# Side-chain replacements in a minibinder for NirD

The target is NirD, the nitrite reductase small subunit from Pseudomonadota.

Target sequence: MDKMTNWTDICDVNDILPNSGRAALYGGEQVAIFRITRNGKDAYFAVGNYDPCSGANVMSRGIVGNIGDKTVVASPVYKQHFCLDTGECLEEGQNLKTWPVRVEGDRVLLTS

Starting binder sequence: QARLLSSPIDQFTFTGKQGNQYRFFSIAFNFDPKNPDELKIERTPEWLKEMFKDFGVEVPDEEIEKVSKEHEKALEENKKALEKALQ

Predicted starting complex, target first:
């Protein structure tokens, strides 16, 4: 059994609009949780709400979309693109922190 | 401890294909009135044109103006909500 995993219940799956993000406070940090809906199926990602390029807690309001086969969020201030699955900045810059996300039933869970 | 901070109430989304590539993007219009950092978000028509170009899509000027107007409306509503919350 995975004793190192402590999943925290954050919200209902429908508390996050399709193809958008919503900020949560988790472990003292602001986490932007994104729900990506494609062909009727959801995938969830969690990245830091802190945008290192602008110094502002705004990533939950980023523009989500794709570049090639990568699903990204663009900073809503400076337009840097971050891969939602890895936090990697596609331009030159700092990456976003990521958190594991899991859905159990209709609940969205985070761990660290 | 964990909790949600804000709730979006409206967004602009495009999904579909251009050529052989899947394209989508989504822009939320509502802001958290308790997070003044969100007042830094810009949606001028020129800003939006560059953003759509970066995602590889061309959007008619009429739609860009509509999105920009919806953003300005949401921003003004959030400024009023923030001012009320601080009273």
């Amino acid at each position: 059994m995975d004793k190192m995993t402590n999943w925290t219940d954050i919200c209902d799956v429908n508390d996050i609009l399709p193809n958008s993000g919503r900020a949560a406070l988790y472990g003292g940090e602001q986490v932007a949780i994104f729900r990506i809906t494609r062909n009727g199926k959801d995938a969830y990602f969690a990245v830091g709400n802190y945008d290192p390029c602008s110094g502002a807690n705004v990533m939950s309001r980023g523009i989500v979309g794709n570049i090639g086969d990568k699903t990204v969020v663009a900073s809503p201030v400076y337009k840097q693109h971050f891969c939602l699955d890895t936090g990697e900045c596609l331009e030159e810059g700092q990456n976003l922190k990521t958190w594991p996300v899991r859905v159990e039933g209709d609940r969205v869970l985070l761990t660290s | 401890q964990a909790r949600l901070l804000s709730s979006p109430i409206d967004q602009f989304t495009f999904t579909g294909k251009q050529g052989n590539q899947y394209r989508f993007f989504s822009i939320a219009f509502n802001f958290d009135p308790k997070n003044p950092d969100e007042l830094k978000i810009e949606r001028t028509p020129e800003w939006l044109k560059e953003m759509f170009k970066d995602f590889g899509v061309e959007v008619p000027d009429e739609e860009i103006e509509k999105v920009s107007k919806e953003h300005e409306k949401a921003l003004e509503e959030n400024k009023k909500a923030l001012e009320k919350a601080l009273q």

All structures here, and the effect of every replacement, are computed rather than measured.

## Design 1: E42P

If E42P is made, the binder is predicted to bind worse. E42 only grazes target P76, and the proline variant cannot be placed reliably, so contacts offer no explanation. The starting sequence remains the working design.

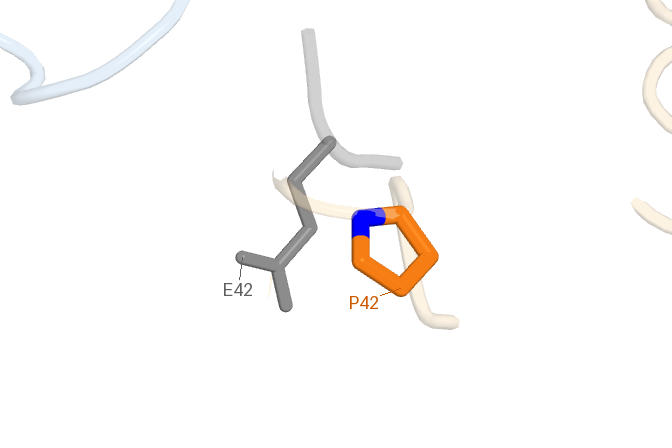
E42P, with no target residue near enough to draw; close-ups show old side chains gray, new ones orange and target residues blue. Only one of the repeated predictions is pictured each time, with dashes for its possible hydrogen bonds; the description keeps to bonds found in a majority of the models.

## Design 2: Y22E and D32Q

When Y22E and D32Q are introduced, predicted binding improves. On the second strand, Y22 has no stable contact, whereas the E22 backbone hydrogen-bonds to target N66. Loop residue D32 only brushes target R61, while the longer, neutral Q32 rests against target A23 and hydrogen-bonds to N49. Either replacement could be responsible, and both carry forward.

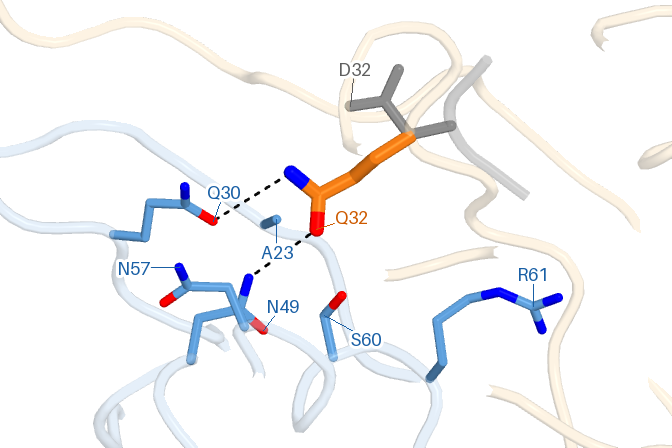
D32Q with target A23, Q30, N49, N57, S60 and R61.

## Design 3: E42K

E42K probably leaves binding about as tight, according to the prediction. K42 gains a hydrogen bond to target P76, but it joins the two backbones, suggesting that side-chain charge matters little here. E42 stays.

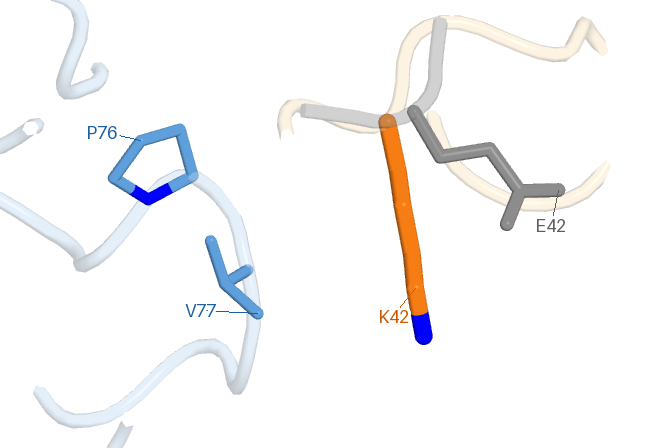
E42K with target P76 and V77.

## Design 4: R3H

When you put R3H into the binder, predicted affinity holds. In the N-terminal loop, either residue lies against target L25 and pairs with its backbone, an interaction that needs no arginine. R3 stays.

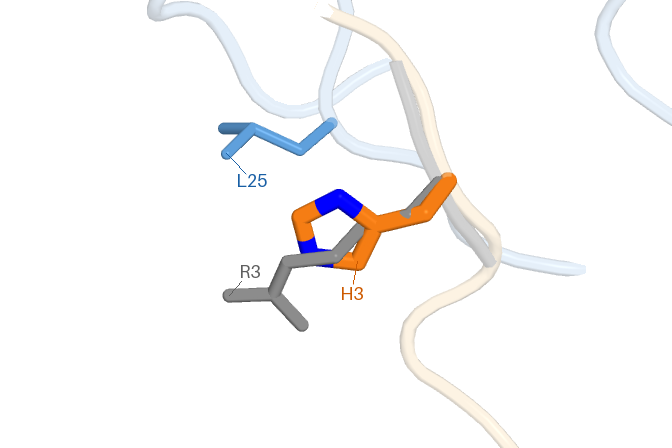
R3H with target L25.

## Design 5: A2L

With A2L, the binder is expected to bind about equally well. A2 skims the target around I10 and Y26, and the larger leucine finds no lasting contact to make use of its bulk. A2 stays.

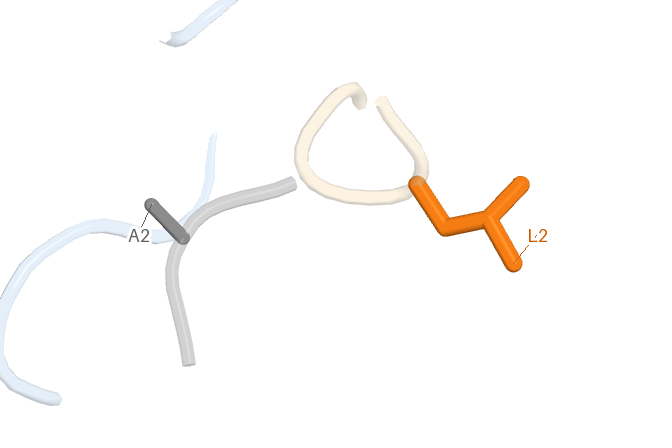
A2L, with the old binder laid onto the new pose and no target residue near enough to draw.

## Design 6: P8I

When P8I enters the working design, computed binding holds steady. On the first strand, isoleucine keeps proline's contact with target R22 and also reaches D15 and L17. The broader contact brings no clear benefit, so P8 stays.

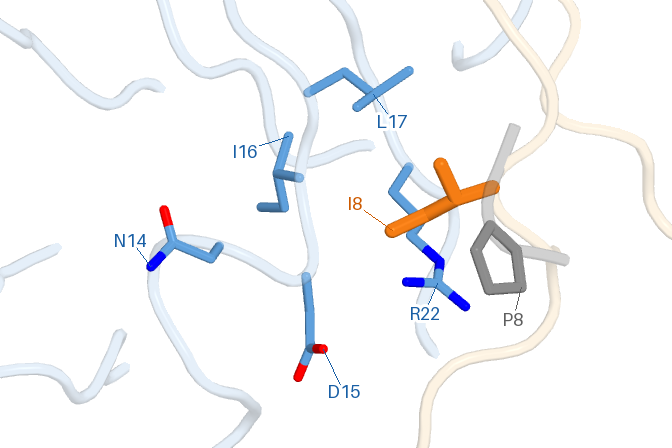
P8I with target N14, D15, I16, L17 and R22.

## Design 7: E38D and D54E

Together, E38D and D54E are predicted to loosen binding. On the first helix, the shorter D38 keeps the salt bridge to target R61 but no longer packs against it. On the second, E54 likewise keeps a hydrogen bond to target H81 but loses the packing. Preserving charge apparently is not enough, though the two effects cannot be separated. Neither is kept.

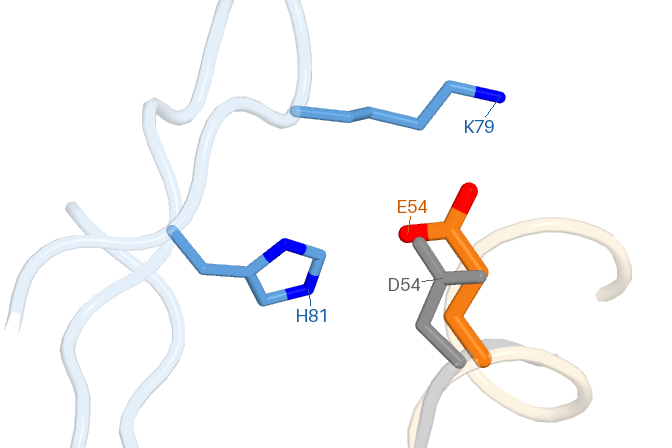
D54E with target K79 and H81.

## Design 8: N35L

When you put N35L into the binder, predicted affinity falls sharply. Loop residue N35 hydrogen-bonds to the backbone of target N57. Leucine's side chain cannot, and it settles against target R61, while binder Q32 loses its contacts with target A23 and N49. The amide probably anchors this loop, and N35 stays.

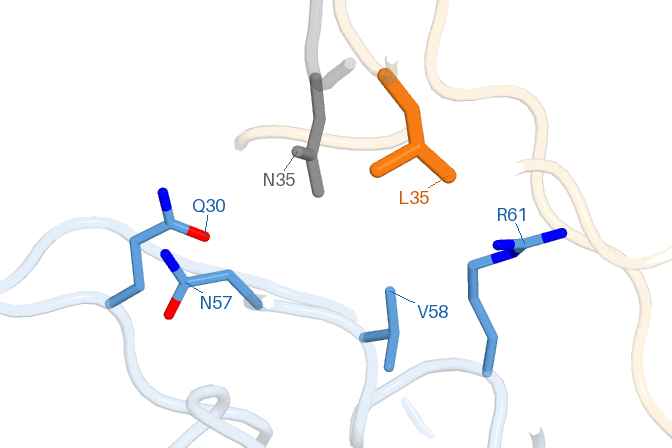
N35L with target Q30, N57, V58 and R61.

## Design 9: L5D and D10F

If L5D and D10F are made, modelled binding is about the same. D5 keeps leucine's backbone pairing with target A23, but trades packing against target A24, L25 and Q30 for contacts that include a hydrogen bond to S60 and a salt bridge to R61. Binder position 10 goes from grazing target L17 to no stable contact. Gains may offset losses, and neither replacement is kept.

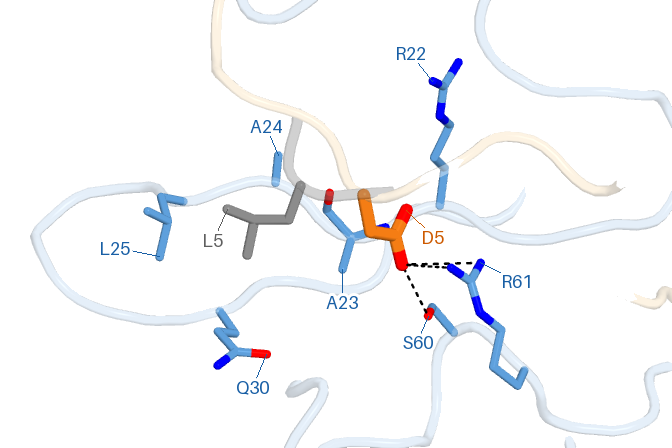
L5D with target R22, A23, A24, L25, Q30, S60 and R61.

## Design 10: R3M

When R3M is introduced, predicted binding holds steady. Methionine loses the packing against target L25 but, like histidine, preserves the backbone hydrogen bond, which seems to matter more than the side chain. R3 stays.

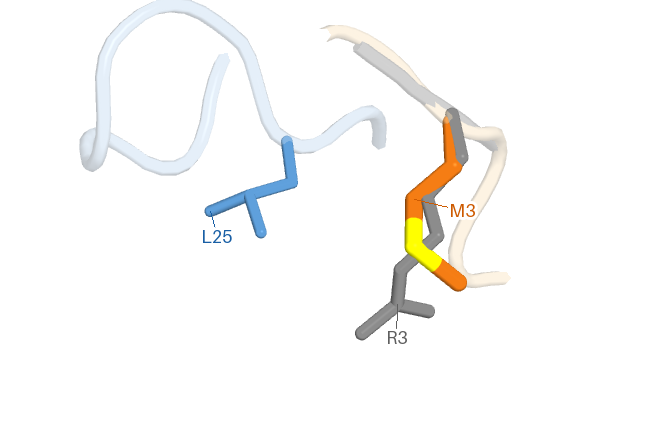
R3M with target L25.

## Design 11: E22H and R43D

E22H with R43D is expected to leave binding far weaker. Beforehand, the E22 backbone bonds to target N66, and loop residue R43 bonds to the backbone of target R61. Aspartate might seem suited to that positive neighbor, but the variant has no reliable pose, so the cause is unresolved. Both replacements are dropped.

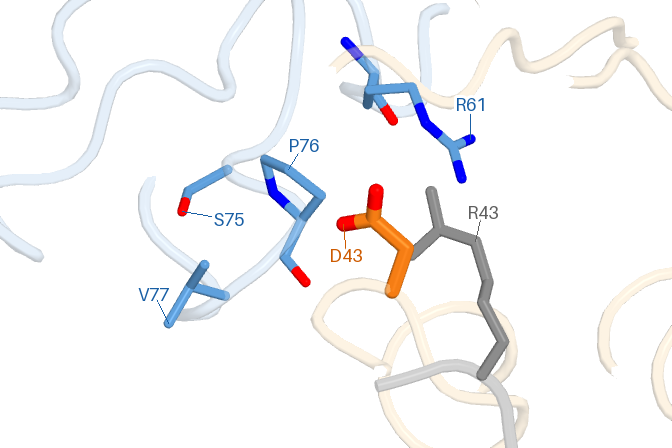
R43D, laid onto the earlier design's pose, with target R61, S75, P76 and V77.

## Design 12: R43Y

When you put R43Y into the binder, predicted affinity rises greatly. R43 bonds to the backbone of target R61 but brings like charges together. Tyrosine removes that charge and lays its ring against target I63 and P76. Nonpolar packing and reduced repulsion plausibly both help. Y43 joins the working design.

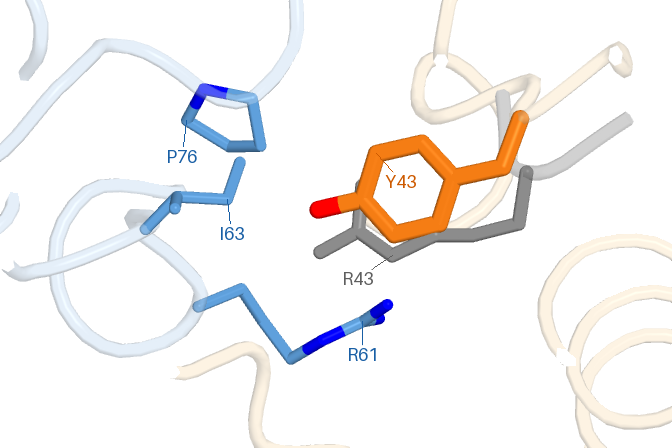
R43Y with target R61, I63 and P76.

## Design 13: E38L

If E38L is made, the binder is predicted to bind better. It gives up a salt bridge to target R61 for hydrophobic contact with target V58, and binder F29 now lies against R61. As design 7 also hints, packing may be worth more here than charge. L38 carries forward.

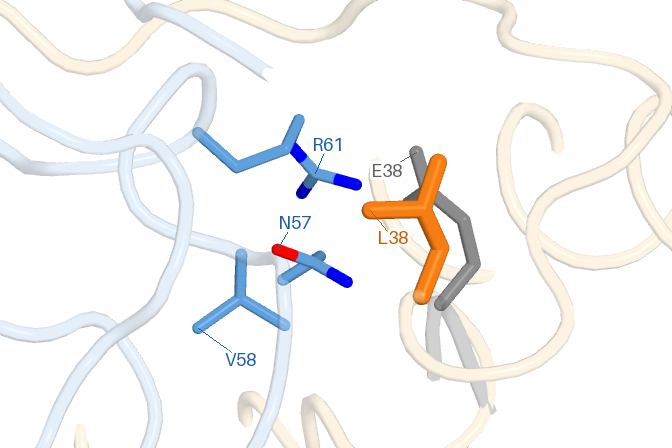
E38L with target N57, V58 and R61.

## Design 14: K40L and Y43K

When K40L and Y43K are introduced, computed binding declines. Position 40 hardly reaches target A56 and V77 with either side chain. K43 loses tyrosine's contacts with target I63 and P76 and returns a positive charge beside R61, making it the likelier cause, though it is not tested alone. Neither is kept.

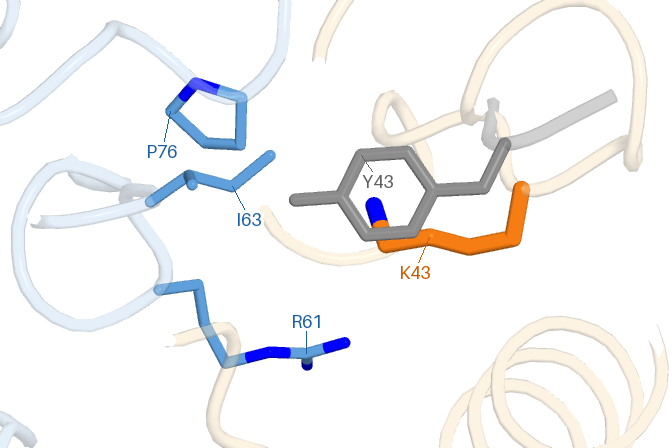
Y43K with target R61, I63 and P76.

## Design 15: E22Y

E22Y is predicted to leave the binder holding on far less tightly. In the working design, E22 now forms a salt bridge with target R38 alongside its backbone bond to target N66, while tyrosine makes no stable contact. This reversal isolates one replacement from design 2 and suggests that the charge pairing matters. E22 stays.

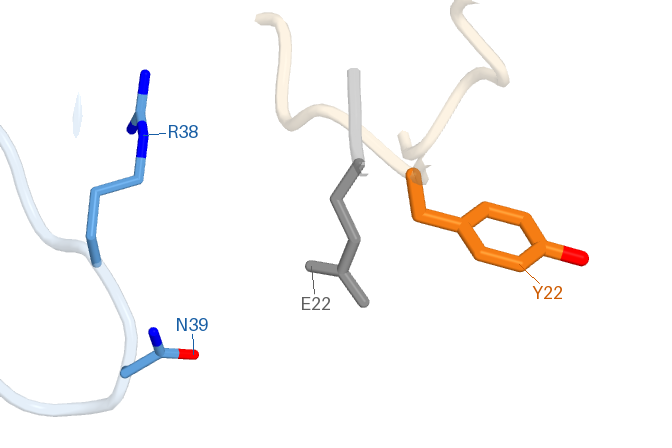
E22Y with target R38 and N39.

## Design 16: F55H

When you put F55H into the binder, modelled affinity falls. From the second helix, F55 covers target I63, V64, G65, I67 and V72. Of these, histidine retains only G65 and I67, adding hydrogen bonds to target H81 and the N66 backbone. Those bonds apparently cannot repay the lost hydrophobic contact, and F55 stays.

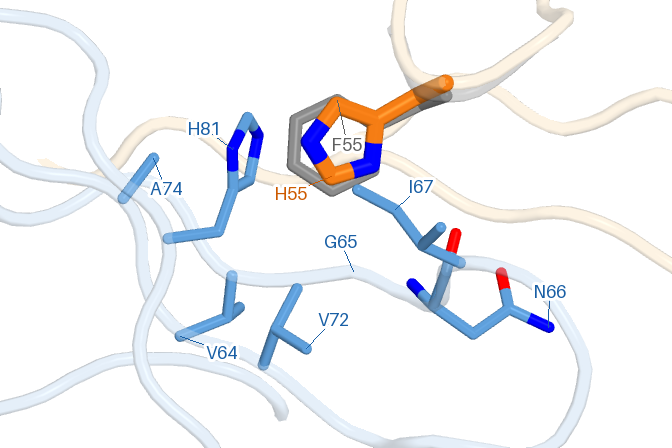
F55H with target V64, G65, N66, I67, V72, A74 and H81.

## Design 17: F24T

With F24T, the binder is expected to bind worse. On the second strand, F24 lies across target N19, R38 and V64 through N66, and pairs with the N66 backbone. Threonine scarcely reaches this surface, probably because it is too small, and binder E22 also loses its bond to target N66. F24 stays.

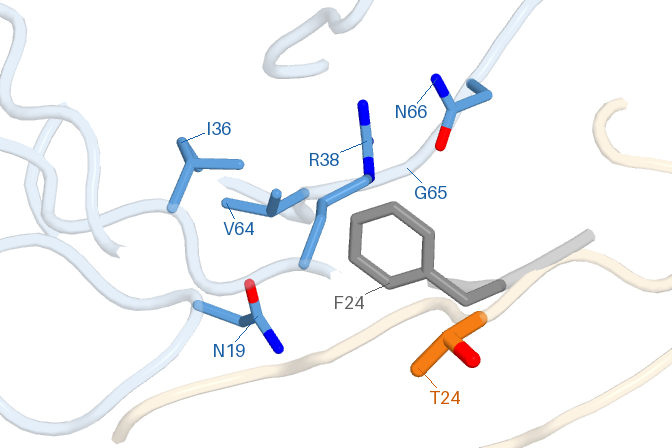
F24T with target N19, I36, R38, V64, G65 and N66.

## Design 18: L4H

When L4H is introduced, predicted binding declines. L4 nestles against target C11, D15 and R22, whereas histidine finds no lasting contact. Binder R3 and L5 also lose their backbone bonds to target L25 and A23, suggesting that leucine holds the N-terminal loop in place. L4 stays.

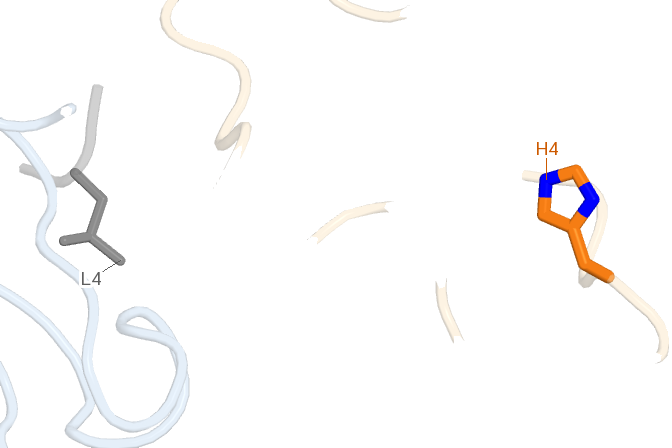
L4H, with the old binder laid onto the new pose and no target residue near enough to draw.

## Design 19: R23Q

R23Q probably leaves modelled binding about as tight. On the second strand, glutamine turns arginine's glancing contact with target N66 into a hydrogen bond, without evident benefit. R23 stays.

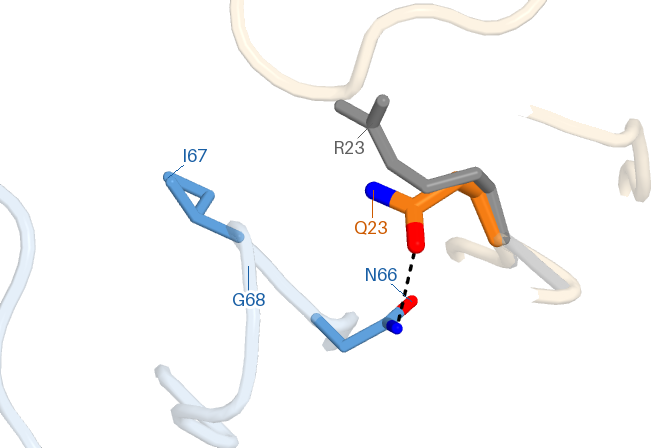
R23Q with target N66, I67 and G68.

## What NirD wants from a binder

The best overall is design 13, which carries Y22E, D32Q, E38L and R43Y and is predicted to bind far better than the start.

Final sequence: QARLLSSPIDQFTFTGKQGNQERFFSIAFNFQPKNPDLLKIEYTPEWLKEMFKDFGVEVPDEEIEKVSKEHEKALEENKKALEKALQ

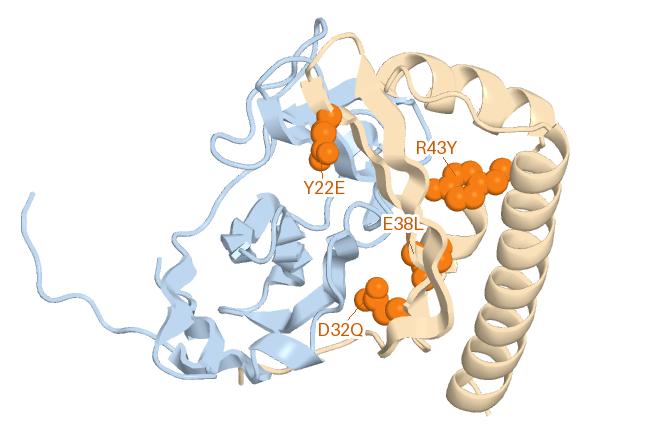
The final complex, with the target pale blue, the binder pale orange and side chains that differ from the start as orange spheres.

The predictions favor aromatic or hydrophobic binder side chains at the main packing sites: L4 against target C11, D15 and R22, F24 across target V64 through N66, L38 on target V58, Y43 on target I63 and P76, and F55 on the patch around target I67 and V72. They also favor an acid at binder position 22, facing target R38, and an amide at 35, bonding to the backbone of target N57. The separate contribution of binder Q32 is untested.

The predictions argue against polar replacements at binder positions 4, 24 and 55, leucine at 35, tyrosine at 22, proline at 42 and, less certainly, any charge at 43. Positions 2, 3, 8 and 23 tolerate the replacements tried but gain little from them, even where new contacts form.